# Designing a minibinder against a DUF2004 domain-containing protein

The target is a DUF2004 domain-containing protein from Edaphocola.

Target sequence: MKNYTLPYYGTIDFDNMESEYYANMTLSNDQIELELNLLDDTIDLEQLDAIKIFLNNIEHILKKPKFYIEHASADGSDEGVEMYVDHHLQEFNNETLKEILAYSHPDTDLKTALIKALRPVRISIDIEDTEHEPTVVIDYTIDPDKTQYILVCETKLDGSVLSTSMES

Starting binder sequence: STAKMIEKVLEYLELFKSSGDSPEAEVLAERIRRLIRALVRRKVRGEGGSPLEILEILREFLRLLDEDPDKFEEKFRRLFGV

All structures and binding outcomes here come from computation, with no experimental measurement behind them.

1. Binder Arg41 to Met and Ile54 to Phe make predicted binding far weaker than in the starting design, which remains the incumbent. Arg41, in helix 2, forms salt bridges with target Glu154 and Glu167, and Ile54, in helix 3, rests against that same Glu167. The variant has no reliable modelled placement. Losing a positive charge beside these acidic strand residues is a plausible cause, though the bulkier Phe may contribute.

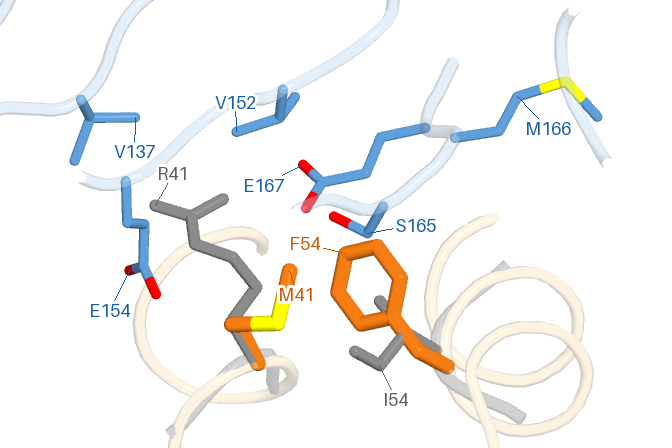
Arg41 to Met and Ile54 to Phe are overlaid on the earlier pose near target Glu154 and Glu167, with old side chains gray, new ones orange and target residues blue. The close-ups each come from a single predicted structure, whose polar contacts are dashed; the discussion ignores those that don't recur across predictions.

2. With binder Glu30 to Lys and Arg59 to Glu, predicted affinity rises, and this variant becomes the incumbent. Position 30 gives up a salt bridge to target Arg122 and only grazes target Tyr22 and Glu35. Glu59 still hydrogen bonds to target Tyr149 but loses the arginine's packing. These contacts do not explain the gain, although binder Lys8 acquires a salt bridge to target Asp41.

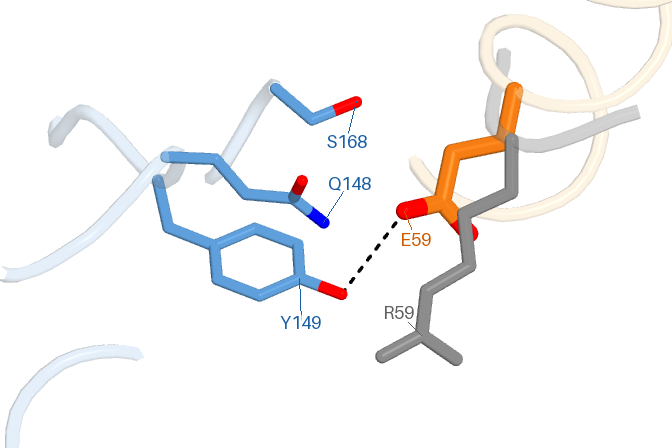
Arg59 to Glu is shown with target Gln148, Tyr149 and Ser168.

3. Binder Leu35 to Phe and Arg42 to Ile, both in helix 2, score far below the incumbent in predicted binding. Phe35 sits more closely against target Leu39 than the leucine does, but Ile42 loses the arginine's salt bridge and packing with target Glu128. The added nonpolar contact seemingly cannot make up for the lost charge pair.

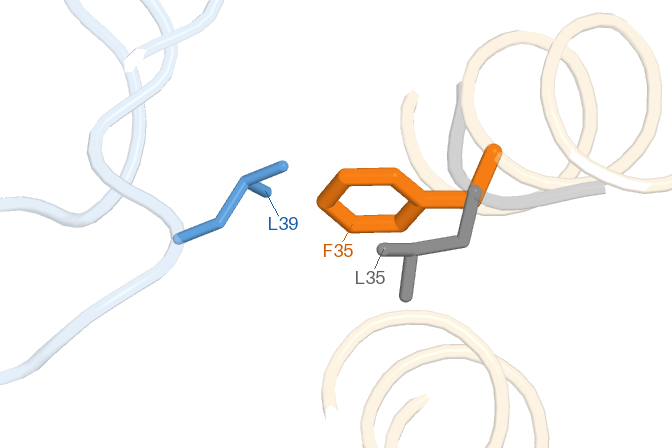
Leu35 to Phe is shown with target Leu39.

4. After binder Arg37 to Glu and Pro51 to Ala, predicted affinity falls sharply, and no dependable complex emerges. In the incumbent, Arg37 pairs with target Asp139 and Glu167, while Pro51 in helix 3 lies against target Glu79, Gly80 and Ser165. A glutamate would probably repel the arginine's acidic partners, but the two effects cannot be separated.

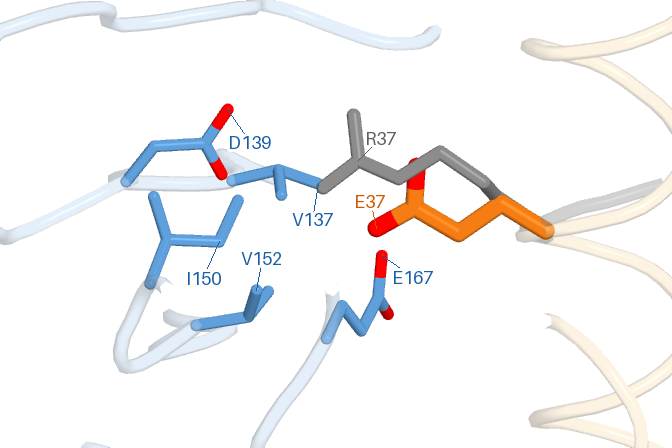
Arg37 to Glu is overlaid on the earlier pose near target Asp139 and Glu167.

5. Binder Arg41 to Asn, Arg45 to Ser and Pro51 to Phe give much weaker predicted binding, with the binder's placement unresolved. Besides altering position 51, they remove Arg41's salt bridges and Arg45's hydrogen bonds to target Ser163 and the Thr164 backbone. Short, neutral side chains probably lack the reach and charge to replace these arginines.

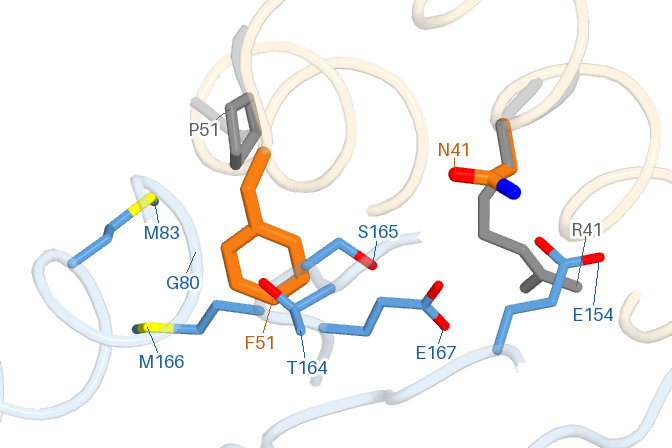
Pro51 to Phe and Arg41 to Asn are overlaid on the earlier pose near target Gly80, Met83, Glu154 and Glu167.

6. For binder Lys30 to Arg and Leu52 to Glu, predicted affinity is far lower. The contacts explain little: position 30 still skims target Tyr22 and Glu35, and position 52 still meets target Met83. Placing a carboxylate against that nonpolar side chain may carry a desolvation cost.

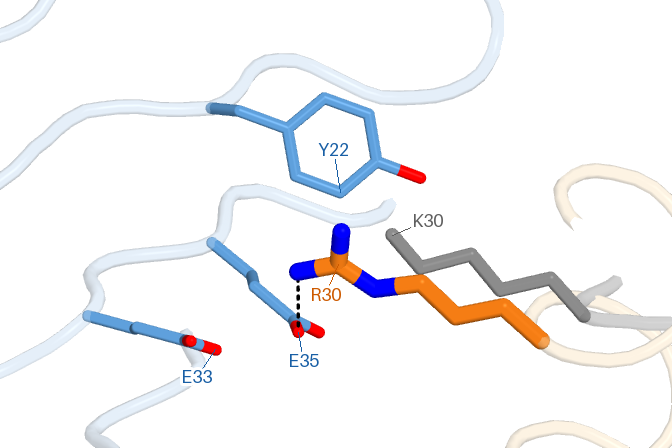
Lys30 to Arg is shown with target Tyr22, Glu33 and Glu35.

7. Binder Lys8 to Phe and Arg41 to Ser weaken predicted binding greatly. Neither new residue can form the old salt bridges, from Lys8 in helix 1 to target Asp41 and from Arg41 to target Glu154 and Glu167. As in the earlier variants lacking Arg41, the model finds no convincing arrangement, which suggests that this arginine is an anchor.

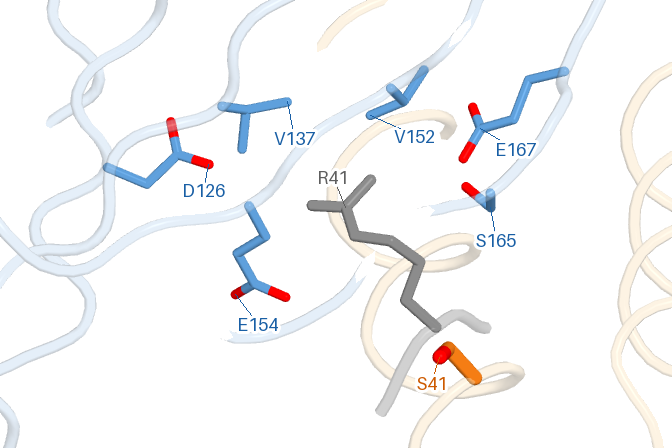
Arg41 to Ser is shown with target Glu154, Ser165 and Glu167.

8. Binder Arg31 to Lys and Arg42 to Tyr bring a large fall in predicted affinity. Lys31 preserves the salt bridge to target Glu20, whereas Tyr42 trades the one with target Glu128 for a hydrogen bond to target Asp126. Together with variant 3, this suggests that the acidic patch prefers a positive charge at position 42.

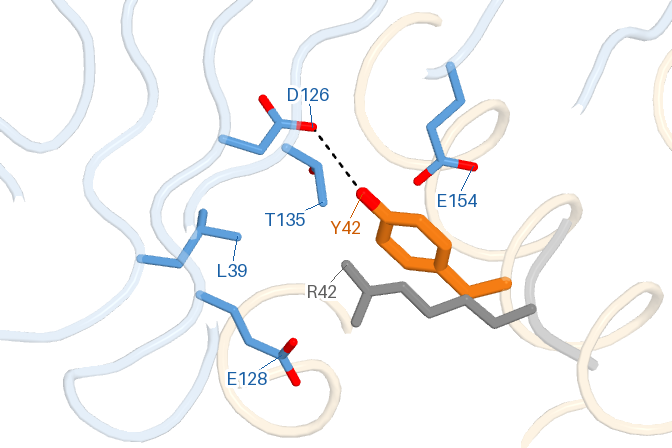
Arg42 to Tyr is shown with target Asp126 and Glu128.

9. With binder Lys8 to Arg, Arg34 to Tyr and Ile54 to Leu, predicted binding is stronger, and all three pass into the new incumbent. Arg8 keeps the salt bridge to target Asp41, adding a hydrogen bond to the target's Leu38 backbone and packing against its Leu39. Position 34, in helix 2, gives up salt bridges to target Glu20 and Glu35. Its ring instead lies over target Asn37, Ser124 and Asp126 and hydrogen bonds to Asp126. Leu54 makes only slight contact. The fuller fit at positions 8 and 34 may account for the gain.

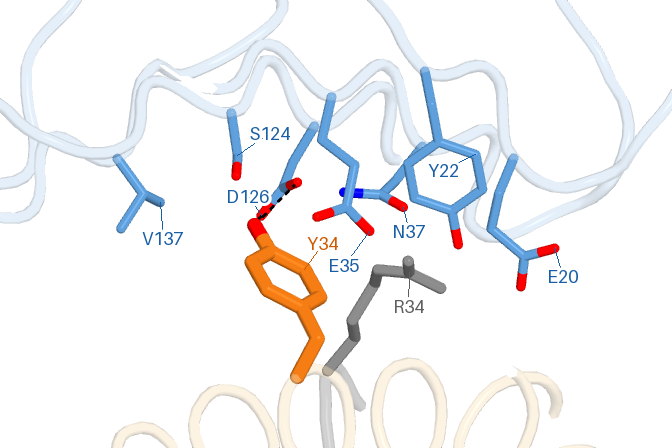
Arg34 to Tyr is shown with target Glu20, Glu35, Asn37, Ser124 and Asp126.

10. Binder Ser1 to Asp, Thr2 to Lys and Arg8 to Thr score far below this incumbent in predicted affinity. Asp1 brings a negative charge close to target Asp129, Lys2 only brushes target Glu128 as the threonine does, and Thr8 keeps none of the arginine's contacts. Both repulsion and lost reach could contribute.

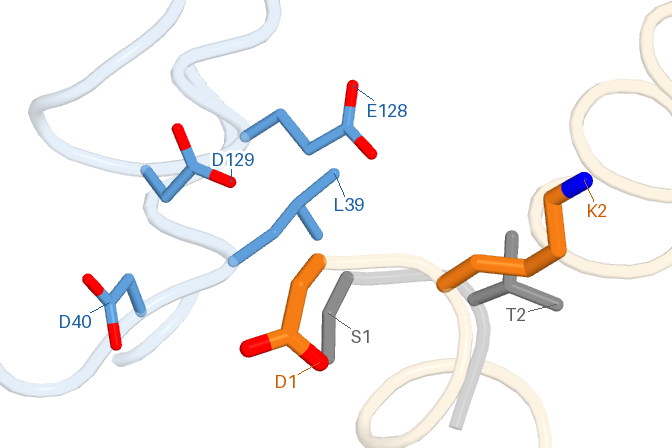
Ser1 to Asp and Thr2 to Lys are shown with target Leu39, Asp40, Glu128 and Asp129.

11. Under binder Met5 to Asn and Pro51 to Ile, predicted affinity drops steeply, and the binding arrangement becomes uncertain. In the incumbent, Met5 lies against target Leu39 and Pro51 against target Glu79. Polar Asn may suit the leucine poorly, and beta-branched Ile may fit helix 3 badly, but there is no trustworthy structure to confirm either.

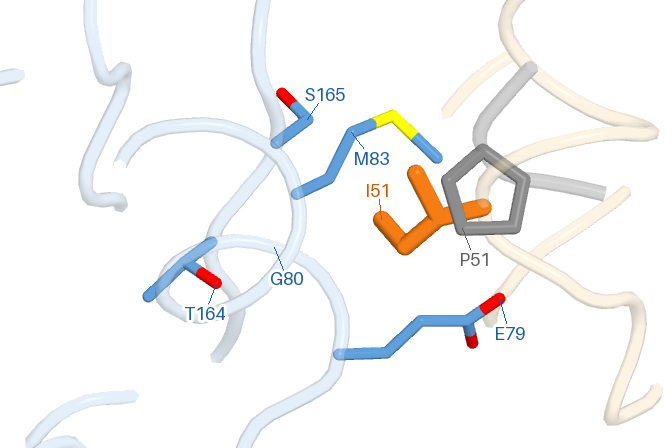
Pro51 to Ile is shown with target Glu79, Gly80 and Ser165.

12. Binder Arg37 to Gln, Arg45 to Lys and Gly46 to Ala give lower predicted affinity. Gln37 loses the salt bridges to target Asp139 and Glu167. Lys45 holds on to target Glu154 and Ser163 but drops the hydrogen bonds to target Ser165 and the Thr164 backbone, perhaps because an amine spans fewer partners than a guanidinium group. Position 46 stays clear of the target.

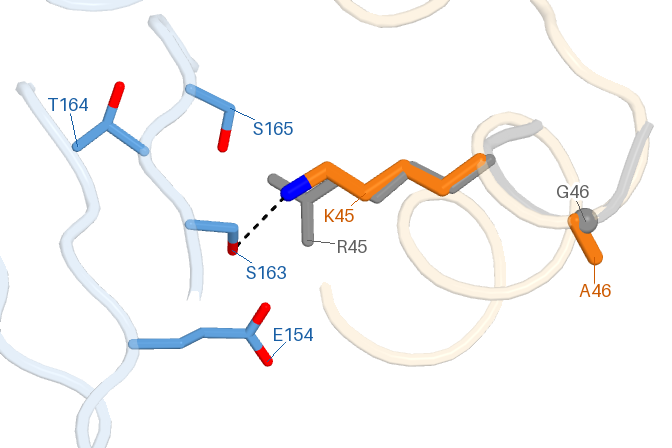
Arg45 to Lys and Gly46 to Ala are shown with target Glu154, Ser163, Thr164 and Ser165.

13. With binder Arg45 to Phe and Glu59 to Ser, predicted binding is weaker. Phe45 rests on target Ser163 and Ser165 without the arginine's hydrogen bonds or its salt bridge to target Glu154, and binder Arg41 loses its own bridge to that glutamate. Ser59 appears too short to hydrogen bond to target Tyr149.

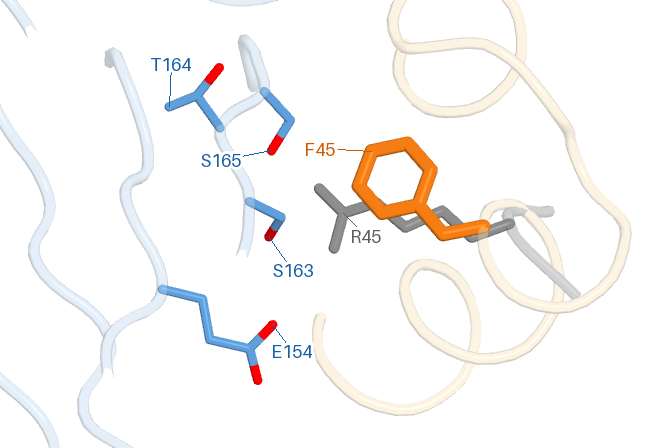
Arg45 to Phe is shown with target Glu154, Ser163, Thr164 and Ser165.

14. Binder Tyr34 to Phe and Pro51 to Ser leave predicted affinity much lower. Phe34 still covers target Asn37 and Asp126 but lacks the hydroxyl that bonds to Asp126. Ser51 gains a hydrogen bond to target Glu79. The missing hydroxyl may matter, although these small contact changes hardly explain so large a fall.

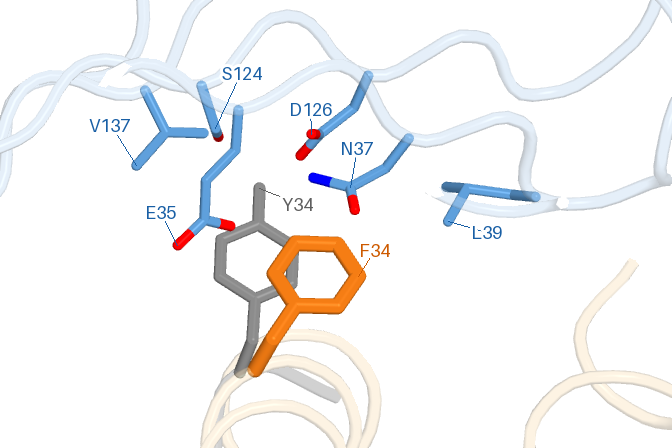
Tyr34 to Phe is shown with target Asn37, Leu39, Ser124 and Asp126.

15. Binder Arg8 to Lys, Ser22 to Val and Tyr34 to Arg make predicted binding much weaker. Lys8 only skirts the target loop around Leu39. Arg34 regains a salt bridge to target Glu20 but leaves target Ser124 and Asp126, and loop position 22 has no lasting target contact with either residue. Because two substitutions of variant 9 are reversed, the result supports Arg8 and Tyr34 jointly, though an indirect effect of Val22 remains possible.

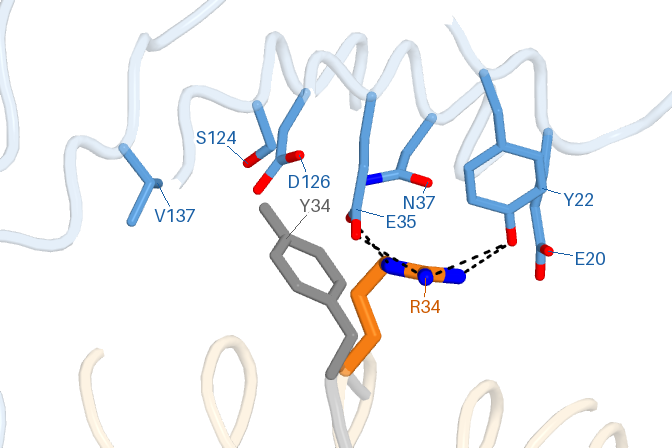
Tyr34 to Arg is shown with target Glu20, Asn37, Ser124 and Asp126.

16. With binder Leu35 to Lys and Pro51 to Leu, predicted affinity is higher, and the variant becomes the incumbent. Leu35 scarcely reaches target Leu39, whereas Lys35 forms salt bridges with target Glu20 and Glu35 and a hydrogen bond to target Asn37. Leu51 keeps the contact with target Glu79 and adds packing on target Ser165. The binder's N terminus also shifts its backbone hydrogen bonding from target Leu39 to Ile127. The new charge pairs are a plausible source of the gain, but neither substitution is tested alone.

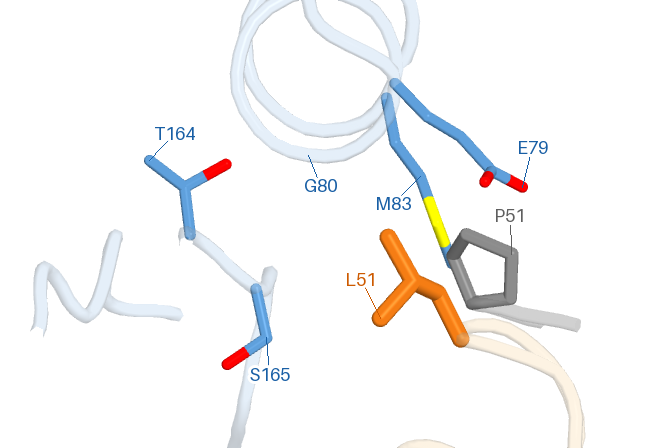
Pro51 to Leu is shown with target Glu79, Gly80 and Ser165.

Variant 16 is the best design overall, combining the substitutions of variants 2, 9 and 16. Its interface is modelled with confidence, and its predicted binding is far stronger than that of the starting design.

Final binder sequence: STAKMIERVLEYLELFKSSGDSPEAEVLAKRIRYKIRALVRRKVRGEGGSLLELLEILEEFLRLLDEDPDKFEEKFRRLFGV

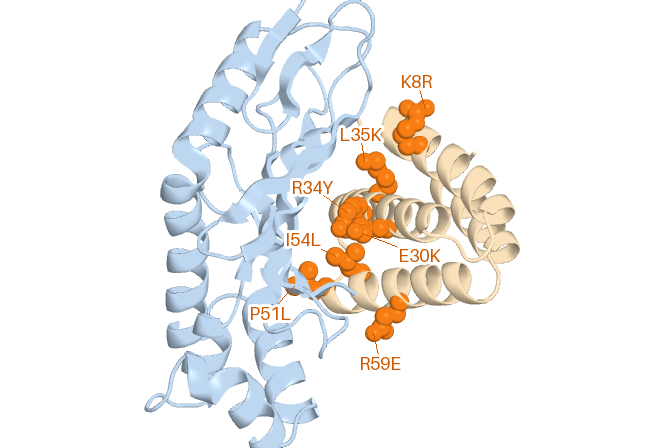
The final complex is shown with the target pale blue, the binder pale orange and side chains that differ from the start as orange spheres.

The predictions favor a binder that faces this target's acidic strands with long, positive side chains from helix 2. In the final model, binder Arg37 pairs with target Asp139, Arg41 with target Glu154 and Glu167, Arg42 with target Asp126 and Glu128, and Arg45 with target Glu154 and the neighboring strand. Binder Lys30 and Lys35 extend this pattern to target Glu33, Glu20 and Glu35. Tyrosine is favored at binder position 34 and arginine at position 8, although their partners shift: Tyr34 ends up against target Glu33 and Arg122, and Arg8 against target Ser19 and Glu20.

On helix 3, the predictions favor leucines at positions 51, 52, 54, 55, 58 and 62, covering target Glu79, Met83 and the stretch from Ser165 to Ser168, though several are never varied. Position 59 appears to want a polar side chain long enough to reach target Tyr149.

The predictions disfavor replacing the arginines at binder positions 37, 41, 42 and 45, especially 41, and placing acidic residues at positions 1, 37 or 52. Position 51 is less clear, since Ala, Phe, Ile and Ser all occur in variants with weaker predicted binding and Leu in one with stronger. Every variant combines substitutions, so each of these preferences is an inference.